Client: The target is a DUF1036 domain-containing protein from Bacillales, possibly just one domain of it. How does the starting design sit on it? The two sequences are below.

Target: MPFKFRNETNLTVWLAAAFYDPTCSSKWRKQGWFRMAPGQIITLWPGPATYSDVYFFARDTNETRKWEGNEYNVVLPLGYMGFSNGLEYYFDRCWGDPNTEPNKIRRGLIGIRATADDFTYPIR

Starting binder, 73 residues: DKEVVAAAEAILKTIENGDKNNISIHHIFVVEEYLAENPEILESDGELGKLLRSAVASLKPVFASLDTDEKPQ

Consultant: Everything here is computed, not measured: the structures are models, and whether a mutation helps, hurts or leaves binding alone is also a prediction. In the model, the binder's second helix lays Ile25 against the target's Arg59, Glu63, Leu78 and Ile105, while His26 hydrogen-bonds to the target's Asn62. Just before that helix, the backbones of Asn21 and Ile23 hydrogen-bond to the target's Arg107. On the fourth helix, Phe63 and Leu66 cover the strand around the target's Lys104, and Asp67 forms a salt bridge with that lysine. The tail finishes the contact: Asp69 pairs with the target's Lys30, and Pro72 rests on its Trp28, Tyr72 and Trp95. I call the best design so far "the baseline"; at first, that is this one.

Client: Take H26M. His26 hydrogen-bonds to the target's Asn62 and rests against it. Does this mutation make the binder stick better to the target?

Consultant: No, it is predicted to make binding worse, so the baseline stays. Met26 still leans on Asn62, but the hydrogen bond is gone. The likely reason is polarity: methionine's side chain is a poor hydrogen-bonding partner for an asparagine.

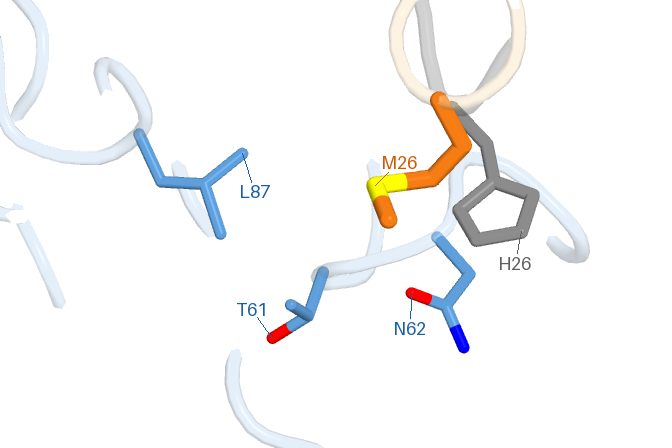
Close-up of H26M, with the old side chain in gray, the new one in orange and the target's Thr61, Asn62 and Leu87 in blue. Here and below, any dashes link polar atoms that lie close in one sampled model; only those that persist from model to model count as bonds in the text.

Client: True or false: with I23R, the binder no longer binds the target as well as the baseline? Ile23's listed contact is a backbone hydrogen bond to the target's Arg107.

Consultant: True, and by a wide margin: it is predicted to bind much less well. The model finds no dependable placement for this variant, so no new contacts can be read. Perhaps a nonpolar side chain is needed here, and a positive charge beside the target's Arg107 is especially unwelcome. The baseline is unchanged.

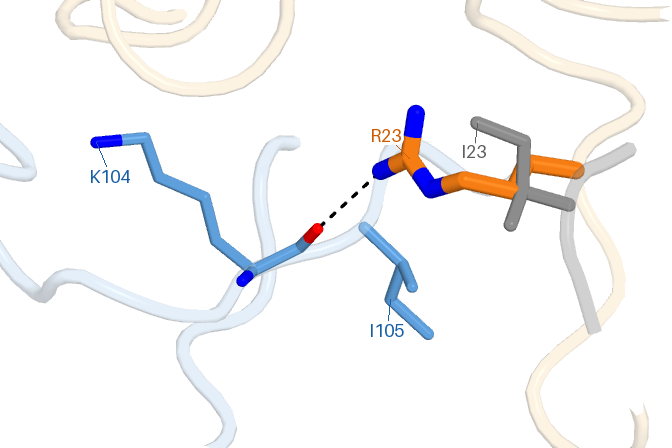
Close-up of I23R, with the target's Lys104 and Ile105.

Client: What does the triple variant L66N, D69V and P72Q do to binding? Leu66 covers the target's Val75, Lys104, Ile105 and Arg106. Asp69 pairs with Lys30, hydrogen-bonds to Trp95 and to the backbone of Val75, and Pro72 sits on Trp28, Tyr72 and Trp95.

Consultant: It is predicted to weaken binding severely, and the baseline stands. Again the modelled pose can't be trusted. Losing the negative charge that faces Lys30 is a plausible contributor, but three mutations arrive together and none can be singled out.

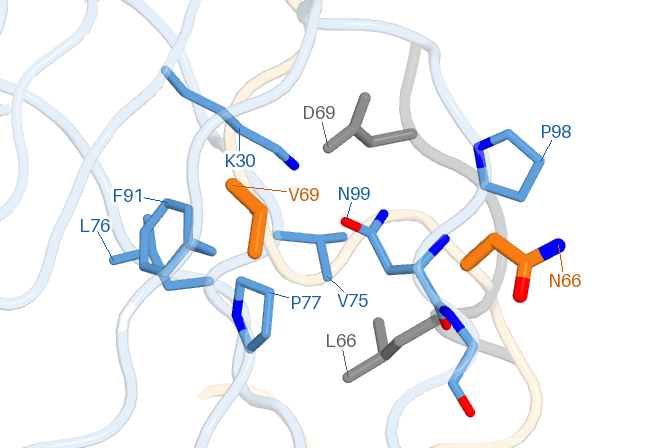
Close-up of L66N and D69V, with the variant laid onto the earlier design's pose and the target's Lys30, Val75, Leu76, Pro77, Phe91, Pro98, Asn99 and Thr100 drawn.

Client: Describe the change in predicted affinity resulting from L66F alone, at that same Leu66.

Consultant: Predicted affinity rises, and L66F joins the baseline. Phe66 covers the same four target residues, Val75, Lys104, Ile105 and Arg106. A larger aromatic ring probably fills that surface more fully. The gain comes even though Asp69 loses its hydrogen bond to the target's Trp95 in this model.

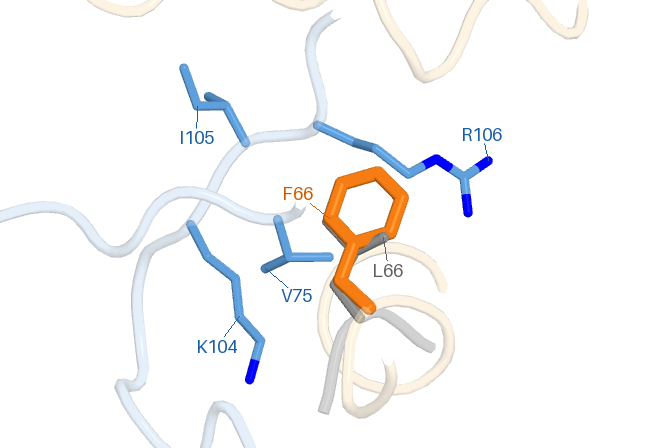
Close-up of L66F, with the target's Val75, Lys104, Ile105 and Arg106.

Client: Next, F63H with E70P. Phe63 lies on the target's Pro102, Asn103 and Lys104; Glu70 offers a backbone hydrogen bond to Trp95. Does the pair make the binder stick better?

Consultant: No, the pair is predicted to make binding worse, and the baseline holds. His63 gains hydrogen bonds to the backbone of Pro102 and Lys104 but now rests only on Lys104. Pro70 keeps the bond to Trp95 and touches the target's Asn73. Perhaps the lost nonpolar cover from phenylalanine outweighs the new polar contacts, though either mutation could be to blame.

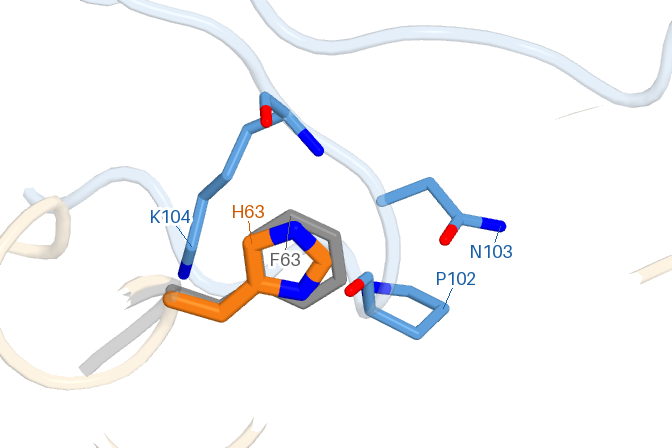
Close-up of F63H, with the target's Pro102, Asn103 and Lys104.

Client: True or false: with I23T, E32F and D69A together, the binder no longer binds as well as the baseline? Ile23 has its backbone bond to the target's Arg107, Glu32 lies against Asn103, and Asp69 pairs with Lys30, hydrogen-bonds to the backbone of Val75 and Gly96, and touches Trp95.

Consultant: True; predicted binding drops sharply, and the baseline remains. The model gives no reliable pose. Alanine can't form the salt bridge to Lys30, which may well matter, but the three effects can't be separated.

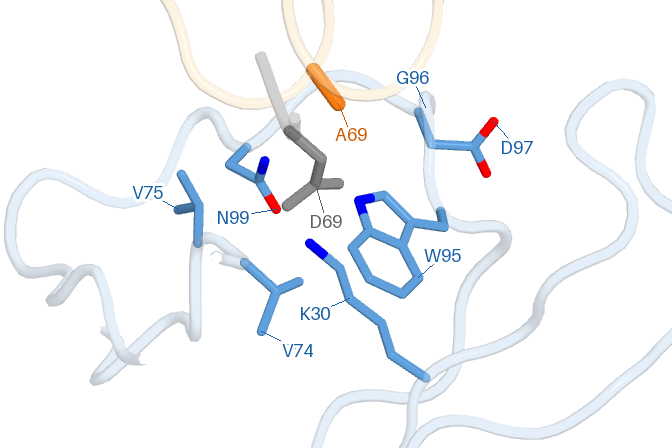
Close-up of D69A, with the target's Lys30, Val74, Val75, Trp95, Gly96, Asp97 and Asn99.

Client: What does K20V plus K71P do to binding? In the baseline, neither lysine has a steady contact with the target.

Consultant: The pair is predicted to strengthen binding, so both mutations are carried forward. Pro71 now rests on the target's Ser26, Trp95 and Gly96, while Val20 only grazes Arg106. A compact nonpolar proline probably suits the face of a tryptophan better than a mobile charged lysine does. Still, the two changes aren't tested apart.

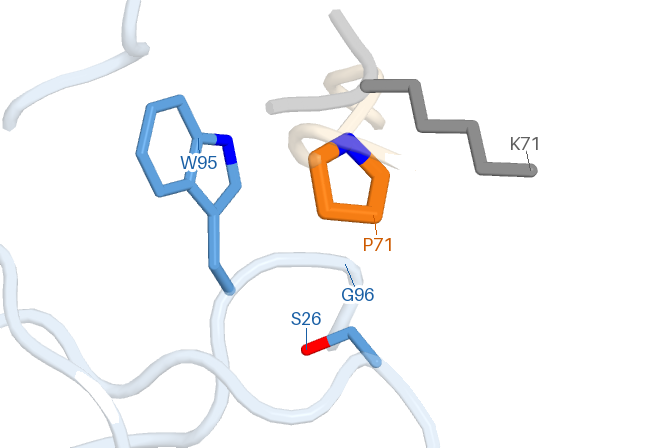
Close-up of K71P, with the target's Ser26, Trp95 and Gly96.

Client: Describe the change in predicted affinity resulting from E32S, A36K and F63H. Glu32 touches the target's Tyr80 and Asn103, Ala36 touches Met81, and Phe63 covers Asn103 and Lys104.

Consultant: Predicted affinity falls, and the baseline stays. Ser32 and Lys36 make only glancing contact. His63 again hydrogen-bonds to the backbone of Pro102 and Lys104 and rests on Lys104. The lost aromatic cover at position 63 is a reasonable suspect, but this variant alone can't prove it.

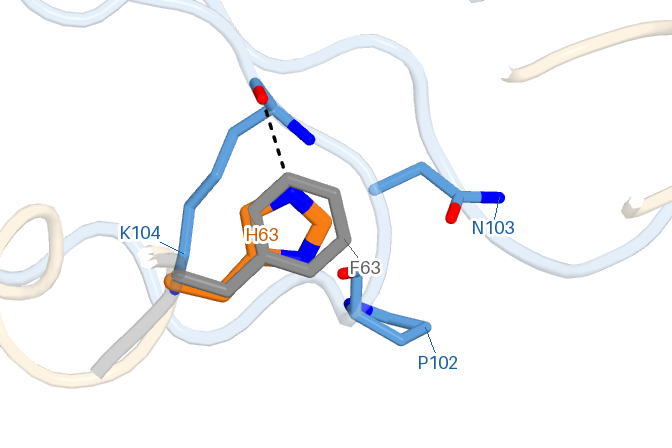
Close-up of F63H in this variant, with the target's Pro102, Asn103 and Lys104.

Client: Does H26L with E70P make the binder stick better? His26 still has its hydrogen bond to the target's Asn62, and Glu70 only brushes Asn73 and Trp95.

Consultant: No, it is predicted to make binding much worse, and the baseline is kept. No trustworthy pose emerges. Leucine, like methionine, can't replace the histidine's hydrogen bond, which may explain part of the loss; the share due to E70P is unknown.

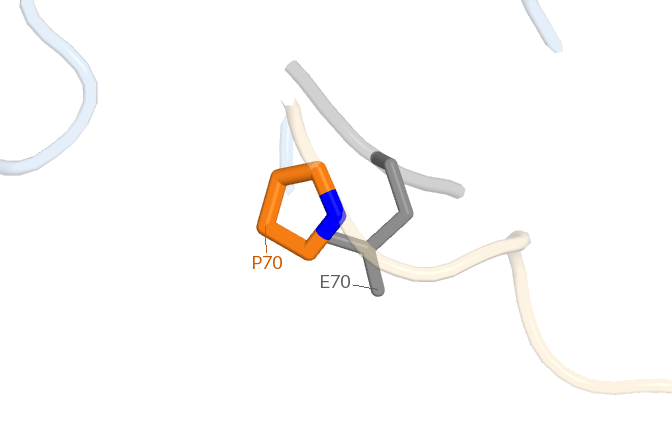
Close-up of E70P, with the variant laid onto the earlier design's pose and no target residue near enough to draw.

Client: True or false: with A36K alone, the binder no longer binds as well as the baseline? Ala36 sits against the target's Met81.

Consultant: False; it is predicted to bind about equally well, so there is no reason to replace the baseline. Lys36 only skims Met81, and nearby Glu33 loses its own contact with that residue. This spot is probably peripheral enough to tolerate a long charged side chain.

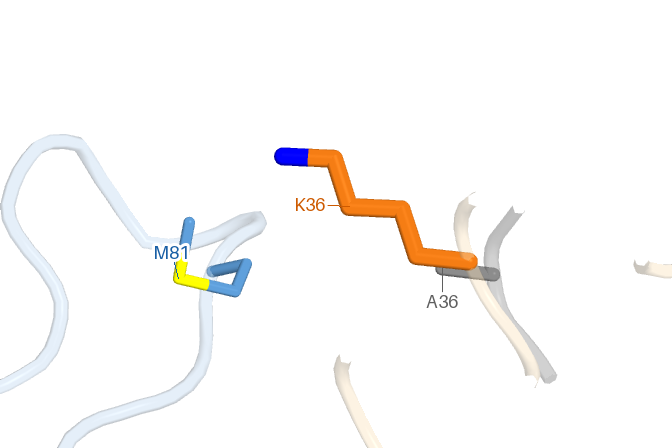
Close-up of A36K, with the target's Met81.

Client: What does F29S with E70P do to binding? Phe29 rests on the target's Gly86, and Glu70 has only its faint contacts with Asn73 and Trp95.

Consultant: It is predicted to weaken binding greatly, leaving the baseline as it was. The pose is unreliable, and the modest contacts being replaced don't explain so large a loss. Nor can the blame be divided between the two mutations.

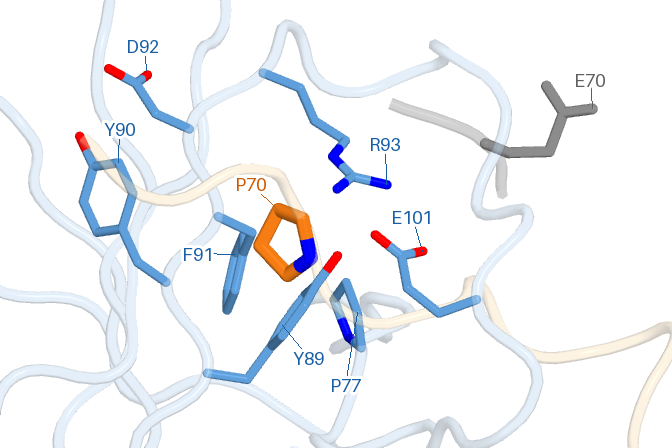
Close-up of E70P, with the variant laid onto the earlier design's pose and the target's Pro77, Tyr89, Tyr90, Phe91, Asp92, Arg93 and Glu101 drawn.

Client: Describe the change in predicted affinity resulting from N21F with D69H. Asn21 hydrogen-bonds to the target's Arg106 and, through its backbone, to Arg107. Asp69 pairs with Lys30 and hydrogen-bonds to Trp95 and to the backbone of Val75 and Gly96.

Consultant: Predicted affinity falls steeply, and the baseline stands. There is no dependable pose to read. Histidine lacks aspartate's firm negative charge, so the pairing with Lys30 is probably lost, but N21F may contribute as well.

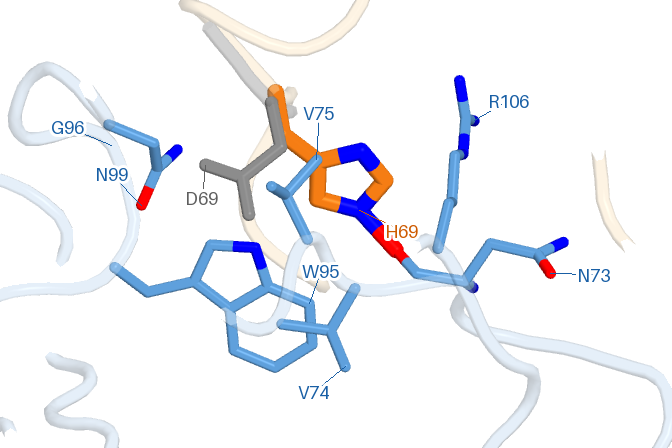
Close-up of D69H, with the target's Asn73, Val74, Val75, Trp95, Gly96, Asn99 and Arg106.

Client: Does F66V, D67N and D69L make the binder stick better? Phe66 covers the target's Val75, Lys104, Ile105 and Arg106; Asp67 has a salt bridge with Lys104 and a backbone pairing with Asn99; Asp69 keeps the contacts just described.

Consultant: No, binding is predicted to become far worse, and the baseline doesn't move. The model can't place this variant confidently. Two negative charges that face target lysines disappear at once, a likely cause, though the smaller Val66 could share it.

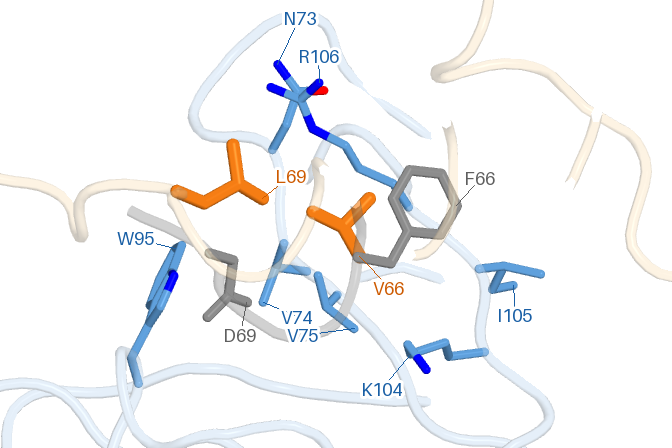
Close-up of F66V and D69L, with the target's Asn73, Val74, Val75, Trp95, Lys104, Ile105 and Arg106.

Client: True or false: with I25M, H26N and D69Y, the binder no longer binds as well as the baseline? Ile25 lies on the target's Arg59, Glu63, Leu78 and Ile105, His26 bonds to Asn62, and Asp69 pairs with Lys30.

Consultant: True; it is predicted to bind far less well, so the baseline is retained. Here the contacts can be read. Met25 still covers Arg59, Leu78 and Ile105, and adds Trp33 and Leu87. Asn26 switches from Asn62 to Arg59 and Glu63. Tyr69 merely grazes Trp95 and Gly96, and without a negative charge it can't pair with Lys30. That may be the costliest change, but it isn't isolated.

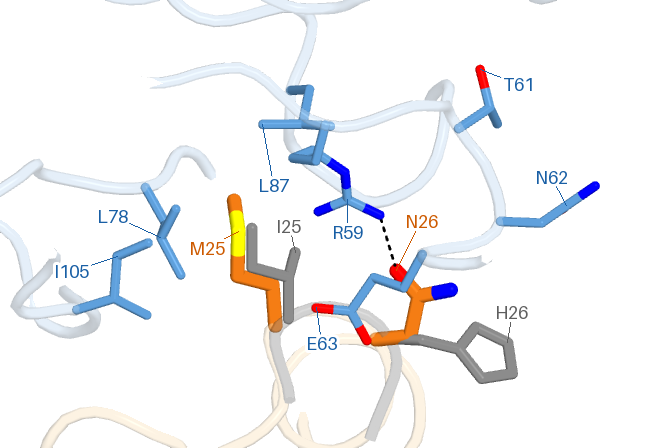
Close-up of I25M and H26N, with the target's Arg59, Thr61, Asn62, Glu63, Leu78, Leu87 and Ile105.

Client: What does F29S, E32S and D69E do to binding? Phe29 touches the target's Gly86, Glu32 touches Tyr80 and Asn103, and Asp69 has its salt bridge to Lys30 and its hydrogen bonds around Trp95.

Consultant: The trio is predicted to strengthen binding, and all three mutations enter the baseline. Glu69 keeps the salt bridge to Lys30 and the bond to Trp95, and adds one to Asn99. Ser32 hydrogen-bonds to Asn103 and to the backbone of Gly82, and Ser29 rests on Asn85. Glutamate has the same charge on a longer side chain, which probably helps it reach more partners. The credit belongs to the set, not to any one member.

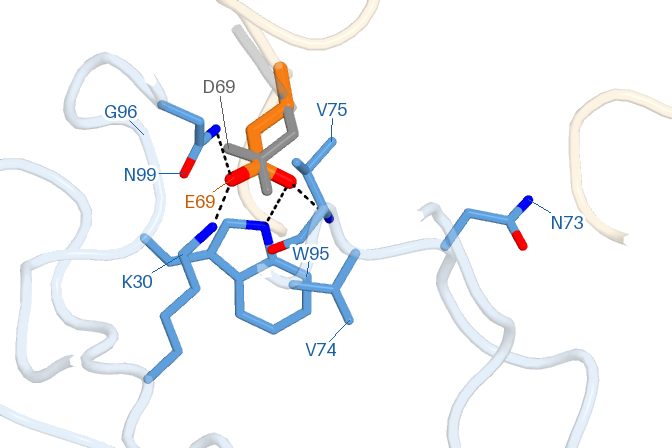
Close-up of D69E, with the target's Lys30, Asn73, Val74, Val75, Trp95, Gly96 and Asn99.

Client: Describe the change in predicted affinity resulting from A36Y with P71D. Ala36 touches the target's Met81, and Pro71 rests on Ser26, Trp95 and Gly96.

Consultant: Predicted affinity falls, and the baseline stays. Asp71 keeps only Ser26, while Tyr36 moves onto Gly82. A charged aspartate is probably a poorer neighbor for Trp95 than proline, though A36Y may also play a part.

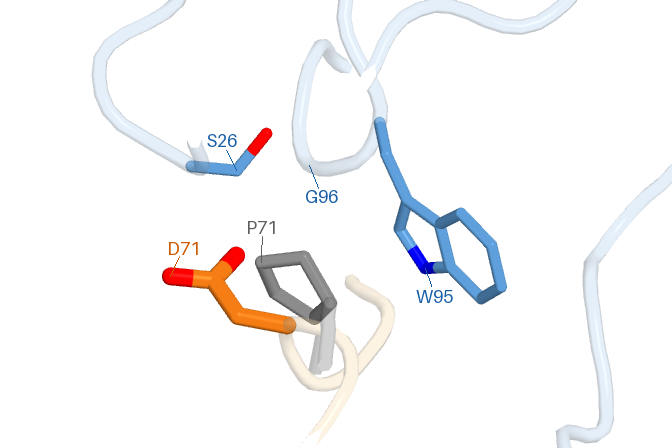
Close-up of P71D, with the target's Ser26, Trp95 and Gly96.

Client: Does S24N with I28A make the binder stick better? Ser24 brushes the target's Asn62, Glu63 and Arg107; Ile28 lies on Leu78 and Asn103.

Consultant: No, it is predicted to make binding much worse, and the baseline is kept. Asn24 gains a hydrogen bond to the backbone of Glu63, but Ala28 has no steady contact left. The smaller alanine probably leaves Leu78 uncovered, although the pair isn't split.

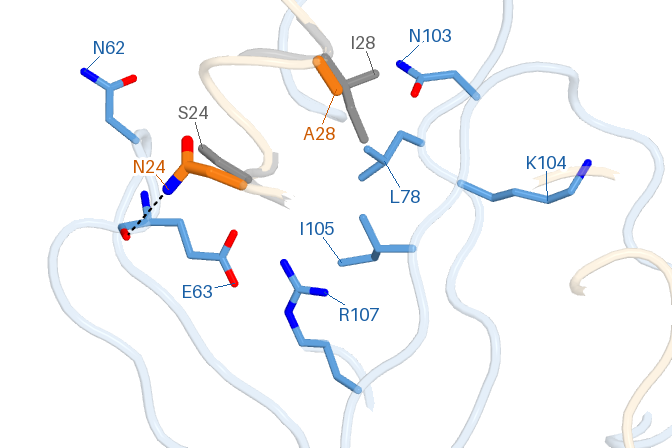
Close-up of S24N and I28A, with the target's Asn62, Glu63, Leu78, Asn103, Lys104, Ile105 and Arg107.

Client: Which design is the overall best, then?

Consultant: The baseline that carries K20V, F29S, E32S, L66F, D69E and K71P. It is predicted to bind far better than the starting design, with a confidently modelled interface. Whether it binds in reality is unknown.

Final binder: DKEVVAAAEAILKTIENGDVNNISIHHISVVSEYLAENPEILESDGELGKLLRSAVASLKPVFASFDTEEPPQ

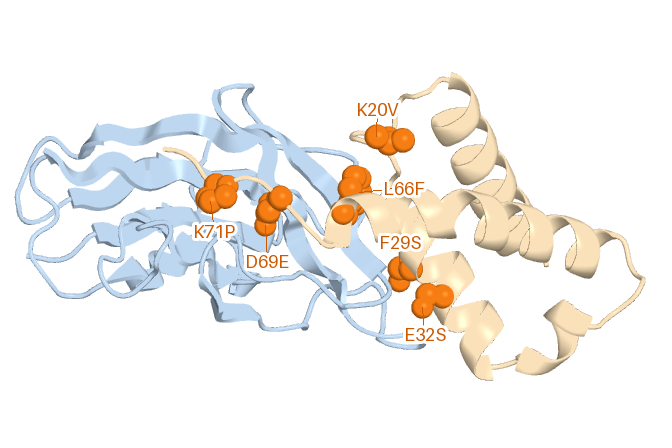
The whole final complex, with the target in pale blue, the binder in pale orange and the side chains that differ from the start as orange spheres.

Client: What does this target want from a binder?

Consultant: The predictions favor nonpolar cover on the target's central strands, framed by well-placed charges. Position 66 gives the clearest lesson, because L66F is tested alone: a large aromatic suits the surface formed by Val75, Lys104, Ile105 and Arg106. Phe63 beside it also looks worth keeping, since both variants with histidine there lose ground, though always in company.

Position 69 should carry a negative charge for the target's Lys30. Valine, alanine, histidine, leucine and tyrosine all appear in variants that fall far behind, while glutamate appears in one that gains. None of these is tested singly. Asp67, facing Lys104, is best left alone on similar but thinner evidence.

On the second helix, His26 earns its place through Asn62: methionine alone does harm, and leucine and asparagine appear only in losing combinations. Ile25 and Ile28 supply nonpolar cover that is risky to disturb. Ile23 should stay nonpolar, and arginine there is clearly disfavored. Serines at 29 and 32 are acceptable within the winning set, and position 36 tolerates lysine without benefit.

In the tail, proline at 71 suits Trp95 better than lysine or aspartate appears to, with the caveat that both comparisons include a second mutation. E70P is best avoided: all three variants containing it lose, though none tests it alone.